Designing a minibinder against YabP

A phenylalanine on a strand of YabP, a sporulation protein from Clostridiaceae, lay against both contacting helices of the 89-residue starting binder. Every structure described here was a model, and computation rather than experiment decided whether a mutation strengthened binding, weakened it or left it alone.

Target sequence: MESKKEMNVEEKKSNLTLQNRKKLQVSGVQEVISFNEEEIILSTSLGGLNIKGQNLKMNKLDVNNGELNITGTINSCIYRSNKKPEKKDTILSRLFR

Starting binder: SIVSEEQAQVFVDILQLSYKRLQQFRAELEAAGGGDEELAADIKRKLRRILRNVDFLERLGNVDDPEIQATFDRVMAKVRAAADALLAQ

Backbone model:
Amino acid sequence: MESKKEMNVEEKKSNLTLQNRKKLQVSGVQEVISFNEEEIILSTSLGGLNIKGQNLKMNKLDVNNGELNITGTINSCIYRSNKKPEKKDTILSRLFR
Amino acid sequence: SIVSEEQAQVFVDILQLSYKRLQQFRAELEAAGGGDEELAADIKRKLRRILRNVDFLERLGNVDDPEIQATFDRVMAKVRAAADALLAQ
């Protein structure tokens, strides 16, 4: 049995490449939500991404390919999950009080 | 402080994307016809965030090239006007 070729080309992709804590390349960027010298918040195909650091500068943006180059000192890169409907665990917690 | 021409071009590109997003937000609100309050609230939060970005950019220093500065200022004004119009609805 021959499986169909599975193409992940259009699957949600977003990559981070960090060199020396100084150069960060982000792909899959959908929107630059907010920015200053200490924090850059992005929407990516894998969810929100909060980048914290010092002297952050956005040096290049390729709007067609969703690529962003950041320089500065990178302290953290934290993905935020997309907001999803939660199960009603909160309701159960209230019942056990 | 002085904004480099390279940074200014990135800011202009971000602002142009924001403007495109504003047109998408308008279409989404029209398609929902007022029946999706969660969508409307989410869009308004995003509009306010775009306006905060414009406020930050307006406080940055000048770009050395006057034509780049003029483009930057014009795009900021365009984005602010569109976001304000959507918030007023």

That phenylalanine was the target's Phe35. Binder helix 1 reached it and the target's Val32, Met58, Leu61 and Val63, while helix 2 ran along target residues Ile33 to Glu37. Each round mutated the incumbent, the best binder so far, and was compared with it.

Round 1. Phe56→Tyr changed a helix 2 residue that rested against the target's Phe35, Asn36 and Glu37. The mutant was predicted to bind better and became the incumbent. Tyrosine kept the same neighbours, so the contacts did not explain the gain, though a hydroxyl may suit this partly polar edge of the site.

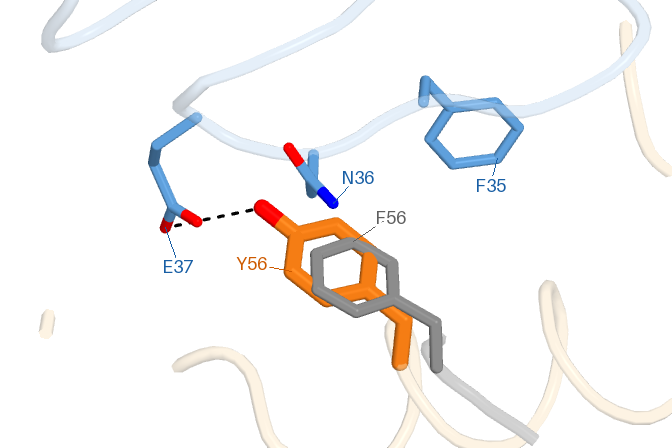
Phe56→Tyr beside target Phe35, Asn36 and Glu37, with the old side chain gray, the new one orange and target residues blue. Here and below, any dashes link polar atoms that lie close in one sampled model; some don't hold up in repeat predictions, and the text doesn't count them.

Round 2. Tyr56→Asp replaced the ring lying along target Phe35, Asn36 and Glu37 with a short acid. Predicted binding was about the same, and Tyr56 stayed. The aspartate had no stable partner, but the binder shifted, bringing its Asp13 to target Leu61 and its Gln16 to target Val63 while giving up other contacts. The new pose may have compensated for the missing ring.

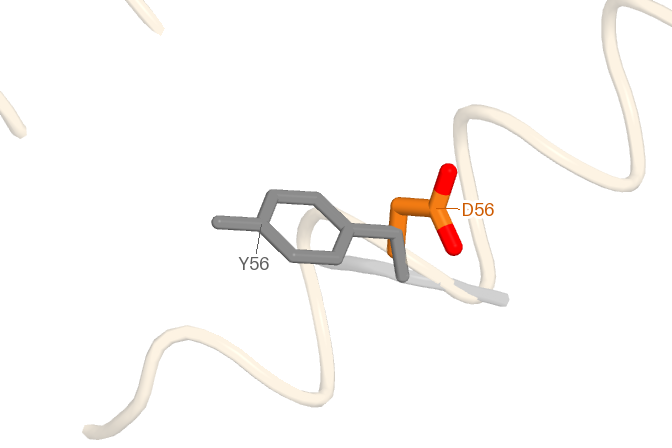
Tyr56→Asp, with the old binder laid onto the new pose and no target residue near enough to draw.

Round 3. Asn53→Asp altered a helix 2 residue that hydrogen-bonded to the backbone of target Ile33 and touched Ser34 and Phe35. By the model, this binder was far less likely to bind, and it was dropped. It could not be placed reliably on the target. A charge was probably costly to bury between the target's backbone and an aromatic ring.

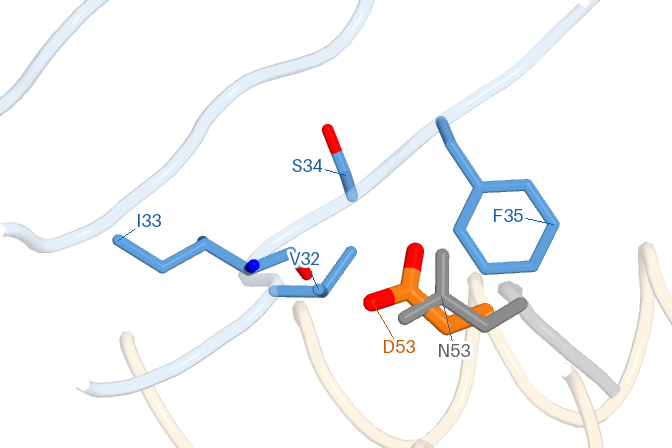
Asn53→Asp with target Val32, Ile33, Ser34 and Phe35.

Round 4. Leu60→Ala shortened a helix 2 side chain that only grazed target Glu37. The modelled interface neither improved nor deteriorated appreciably, so leucine remained. Alanine made no lasting contact, and the binder moved, with helix 1 gaining and losing partners much as in round 2. Leu60 apparently contributed little at this stage.

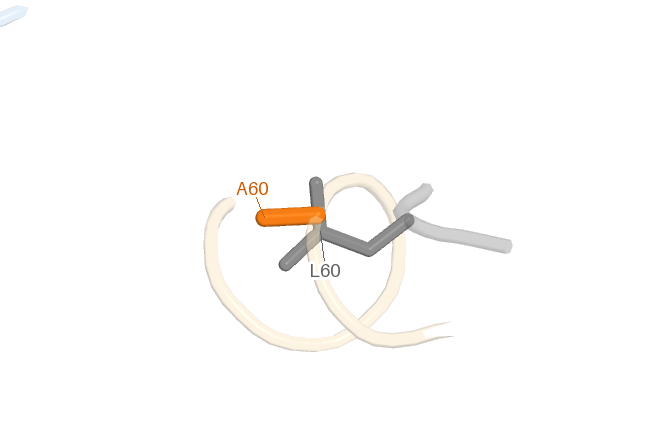
Leu60→Ala, with the old binder superposed on the new pose and no target residue within drawing range.

Round 5. Phe11→Tyr/Ala40→Leu/Tyr56→Phe spanned both helices. Phe11 in helix 1 touched target Phe35 and Met58, Ala40 in helix 2 had no steady partner, and Tyr56 lay along target Phe35 to Glu37. The combination was expected to hurt and was discarded. All three positions kept their previous contacts or lack of them. Undoing round 1 plausibly contributed, but the other mutations could not be ruled out.

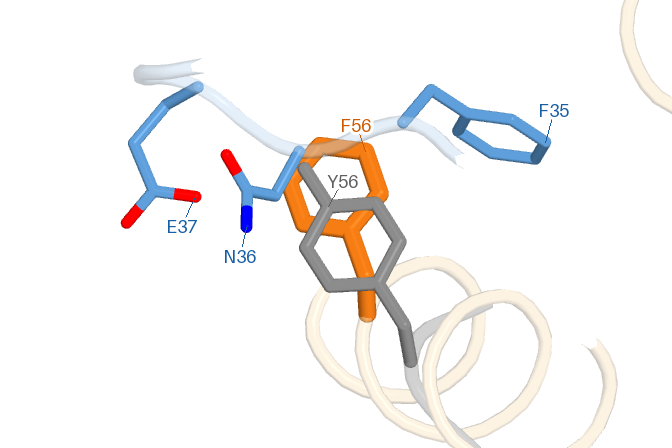
Tyr56→Phe next to target Phe35, Asn36 and Glu37.

Round 6. Val10→Ala trimmed a helix 1 residue nestled against target Met58, Lys60 and Leu61. The modelled interface deteriorated sharply, and valine was retained. Alanine reached only Lys60, and in the shifted pose binder Gln7 left target Lys57 and binder Phe11 left target Phe35. Valine's branched side chain probably helped seat the whole helix.

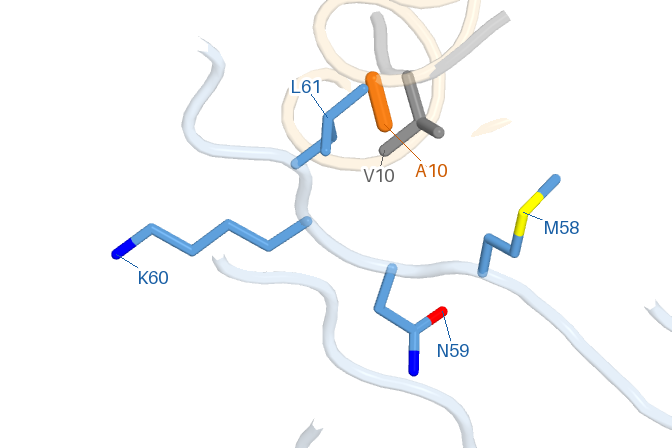
Val10→Ala with target Met58, Asn59, Lys60 and Leu61.

Round 7. Phe11→Trp/Gln16→Arg/Arg45→Tyr began from Phe11, which touched target Phe35 and Met58, and from Gln16 in helix 1 and Arg45 in helix 2, neither in steady contact. The model made this binder more likely to bind, and all three mutations were carried forward. Trp11 met Phe35 but not Met58, Arg16 reached target Val63, and Tyr45 had no stable partner. The pose shifted too: binder Val10 traded target Lys60 and Leu61 for Asn59, Gln7 lost target Lys57, Asp13 gained target Leu61, and Leu17 gained target Val29. Better coverage of the hydrophobic surface may have helped, but no single mutation could be credited.

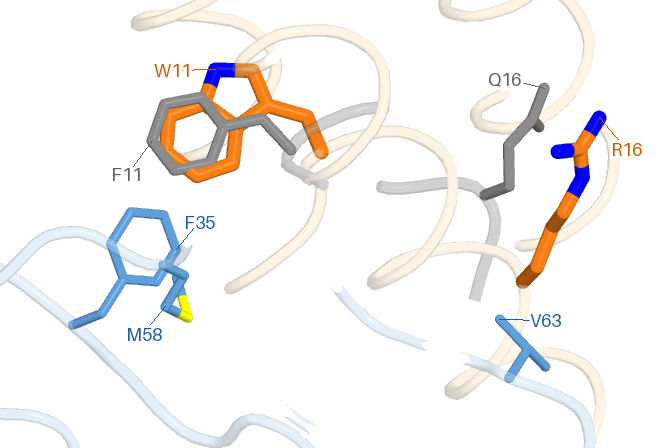
Phe11→Trp and Gln16→Arg with target Phe35, Met58 and Val63.

Round 8. Asn53→Leu removed an amide that now hydrogen-bonded to the backbone of target Val32. It was expected to help, and the mutant took over as incumbent. Leucine gave up that bond and leaned against target Phe35. Together with round 3, this suggested that the spot preferred nonpolar contact, tolerated a neutral amide and resisted a negative charge.

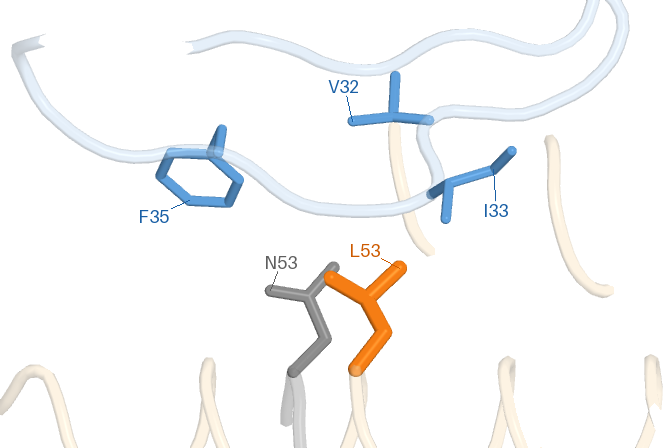
Asn53→Leu among target Val32, Ile33 and Phe35.

Round 9. Ile14→Val took a carbon from a helix 1 residue set against target Val32, Met58 and Leu61. Predicted binding held level, and Ile14 was kept. Valine reached the same residues, so either branched side chain seemed sufficient for this hydrophobic patch.

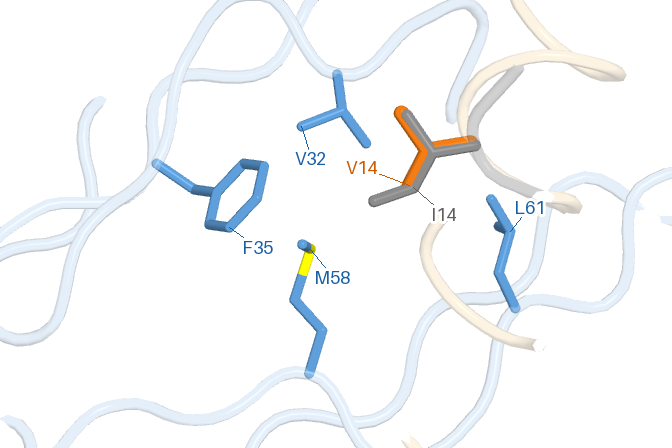
Ile14→Val with target Val32, Phe35, Met58 and Leu61.

Round 10. Gly33→Ser fell in a binder loop with no steady hold on the target. The model saw no real difference, and the incumbent stood. Serine likewise found no partner, presumably because the loop lay outside the interface.

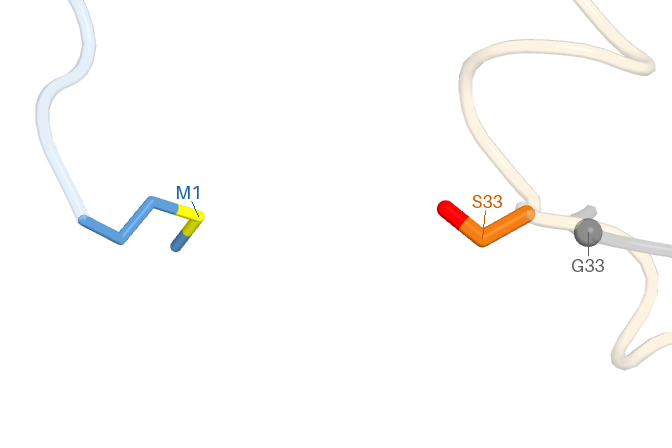
Binder Gly33→Ser, with target Met1 drawn.

Round 11. Asp13→Tyr put a large ring in helix 1 where aspartate touched target Leu61 and Val63. The mutant was predicted to bind far worse and was set aside. Tyrosine kept only Leu61, while binder Ile14 lost that same residue and binder Leu17 lost target Val29. The ring probably crowded the interface and loosened its neighbours.

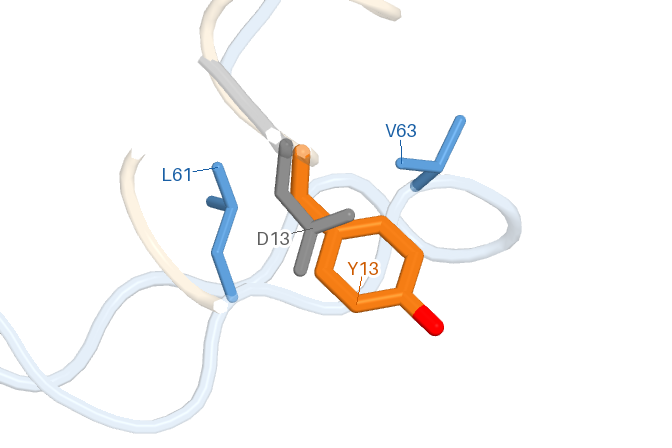
Asp13→Tyr beside target Leu61 and Val63.

Round 12. Leu17→Arg/Ile50→Glu/Leu53→Met replaced three aliphatic residues. Leu17 in helix 1 touched target Val29, Gln30, Glu31 and Leu61, while in helix 2 Ile50 touched target Glu31 and Leu53 touched target Phe35. The modelled interface deteriorated badly, so none was kept. In a shifted pose, Arg17 formed a salt bridge with Glu31 but lost its other partners, Glu50 lost contact, and Met53 met target Ser34 and Phe35. Lost hydrophobic contact and repulsion between binder Glu50 and target Glu31 were both plausible causes, but could not be separated.

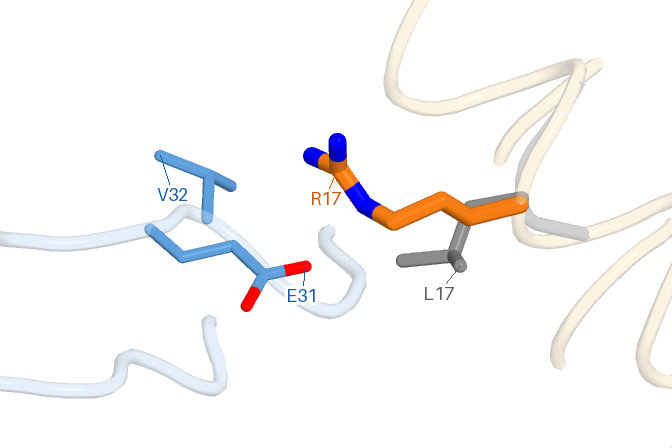
Leu17→Arg near target Glu31 and Val32, with the old binder laid onto the new pose.

Round 13. Asp13→Ser returned to the aspartate beside target Leu61 and Val63. By the model, binding was about as likely as before, and Asp13 stayed. Serine touched only Leu61, but unlike tyrosine it cost its neighbours no contacts. Small size therefore seemed to matter more here than charge.

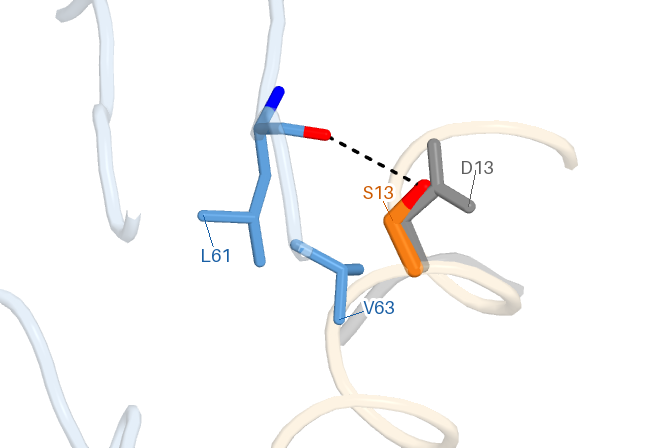
Asp13→Ser beside target Leu61 and Val63.

Round 14. Gly33→Glu added a charge at the binder loop position that lacked a stable target contact. It was expected neither to help nor to hurt, and glycine remained. Glutamate, like serine, did not engage the target, which likely explained the indifference.

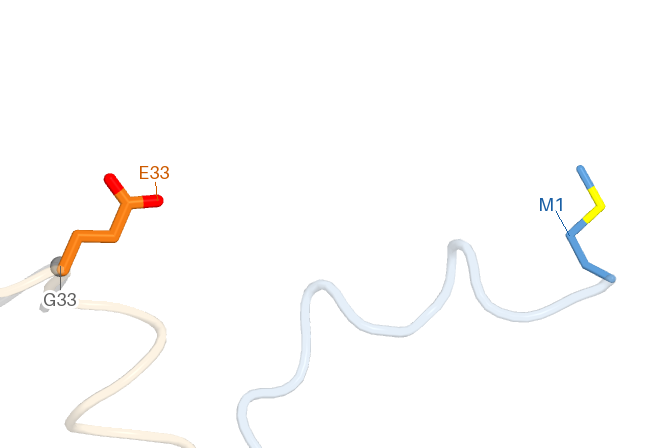
Binder Gly33→Glu, with target Met1 drawn.

Round 15. Val10→Gln lengthened the residue now resting on target Met58 and Asn59. The mutant was predicted to bind worse and was not adopted. Glutamine hydrogen-bonded to the backbone of both residues, and binder Ile14 gained target Phe35, but the nonpolar contact from position 10 to Met58 disappeared. Since alanine had lost it too, that contact was probably worth more than the new bonds.

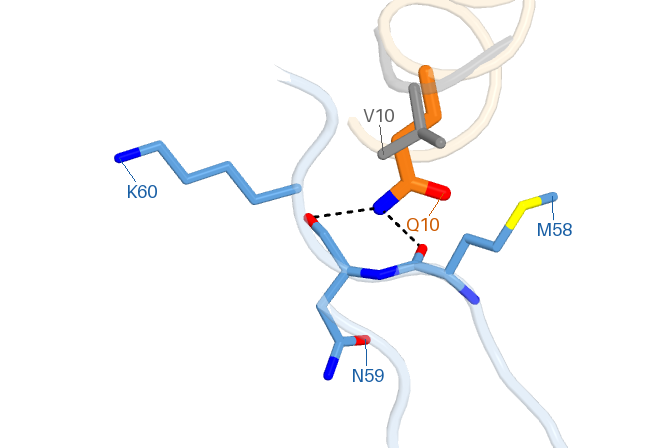
Val10→Gln with target Met58, Asn59 and Lys60.

Round 16. Leu17→Phe enlarged the residue lying among target Val29, Gln30, Glu31 and Leu61. The model rated binding less likely, and leucine was retained. Phenylalanine kept those partners and added target Val63 and Gly66, so the contacts alone did not account for the decline. The rigid ring may have fitted less comfortably.

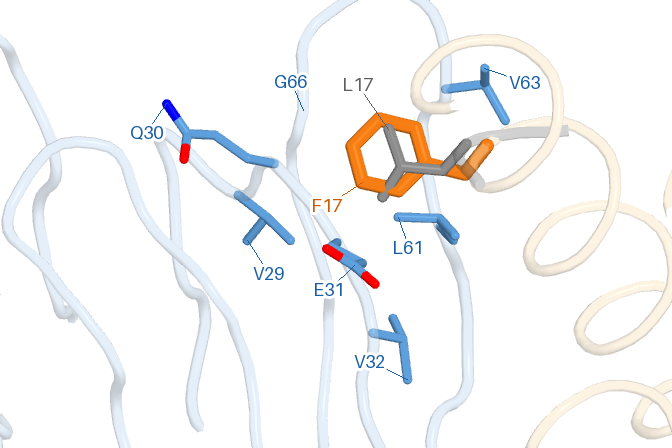
Leu17→Phe with target Val29, Gln30, Glu31, Val32, Leu61, Val63 and Gly66.

The best design came from round 8 and carried Phe11→Trp/Gln16→Arg/Arg45→Tyr/Asn53→Leu/Phe56→Tyr. It was predicted to bind far better than the starting binder, with a confidently modelled interface.

Final binder: SIVSEEQAQVWVDILRLSYKRLQQFRAELEAAGGGDEELAADIKYKLRRILRLVDYLERLGNVDDPEIQATFDRVMAKVRAAADALLAQ

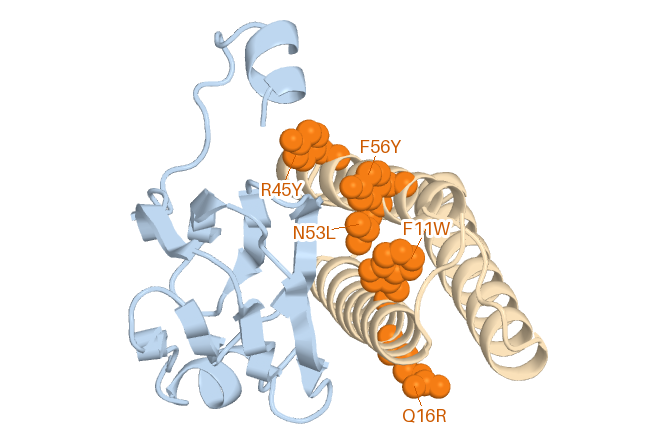
The final complex, with the target pale blue, the binder pale orange and side chains that differ from the start as orange spheres.

Overall, the predictions favored a nonpolar collar around target Phe35, supplied by binder Trp11, Leu53, Tyr56, Leu57 and Leu60. Leucine was the preferred residue at position 53. Tyr56 also hydrogen-bonded to the Phe35 backbone in the final model, although aspartate had been tolerated there earlier. Along helix 1, the predictions favored valine at 10 against target Met58, a small residue at 13 beside target Leu61, isoleucine or valine at 14, and leucine at 17 against target Val29 and Leu61. Binder Arg49 formed a salt bridge with target Glu31 but was never varied.

The changes to avoid, by the model, were an acid at binder position 53, a bulky ring at 13 or 17, and a smaller or polar replacement for Val10. The mutants that gained a salt bridge or hydrogen bonds while losing hydrophobic contact were both predicted to bind worse.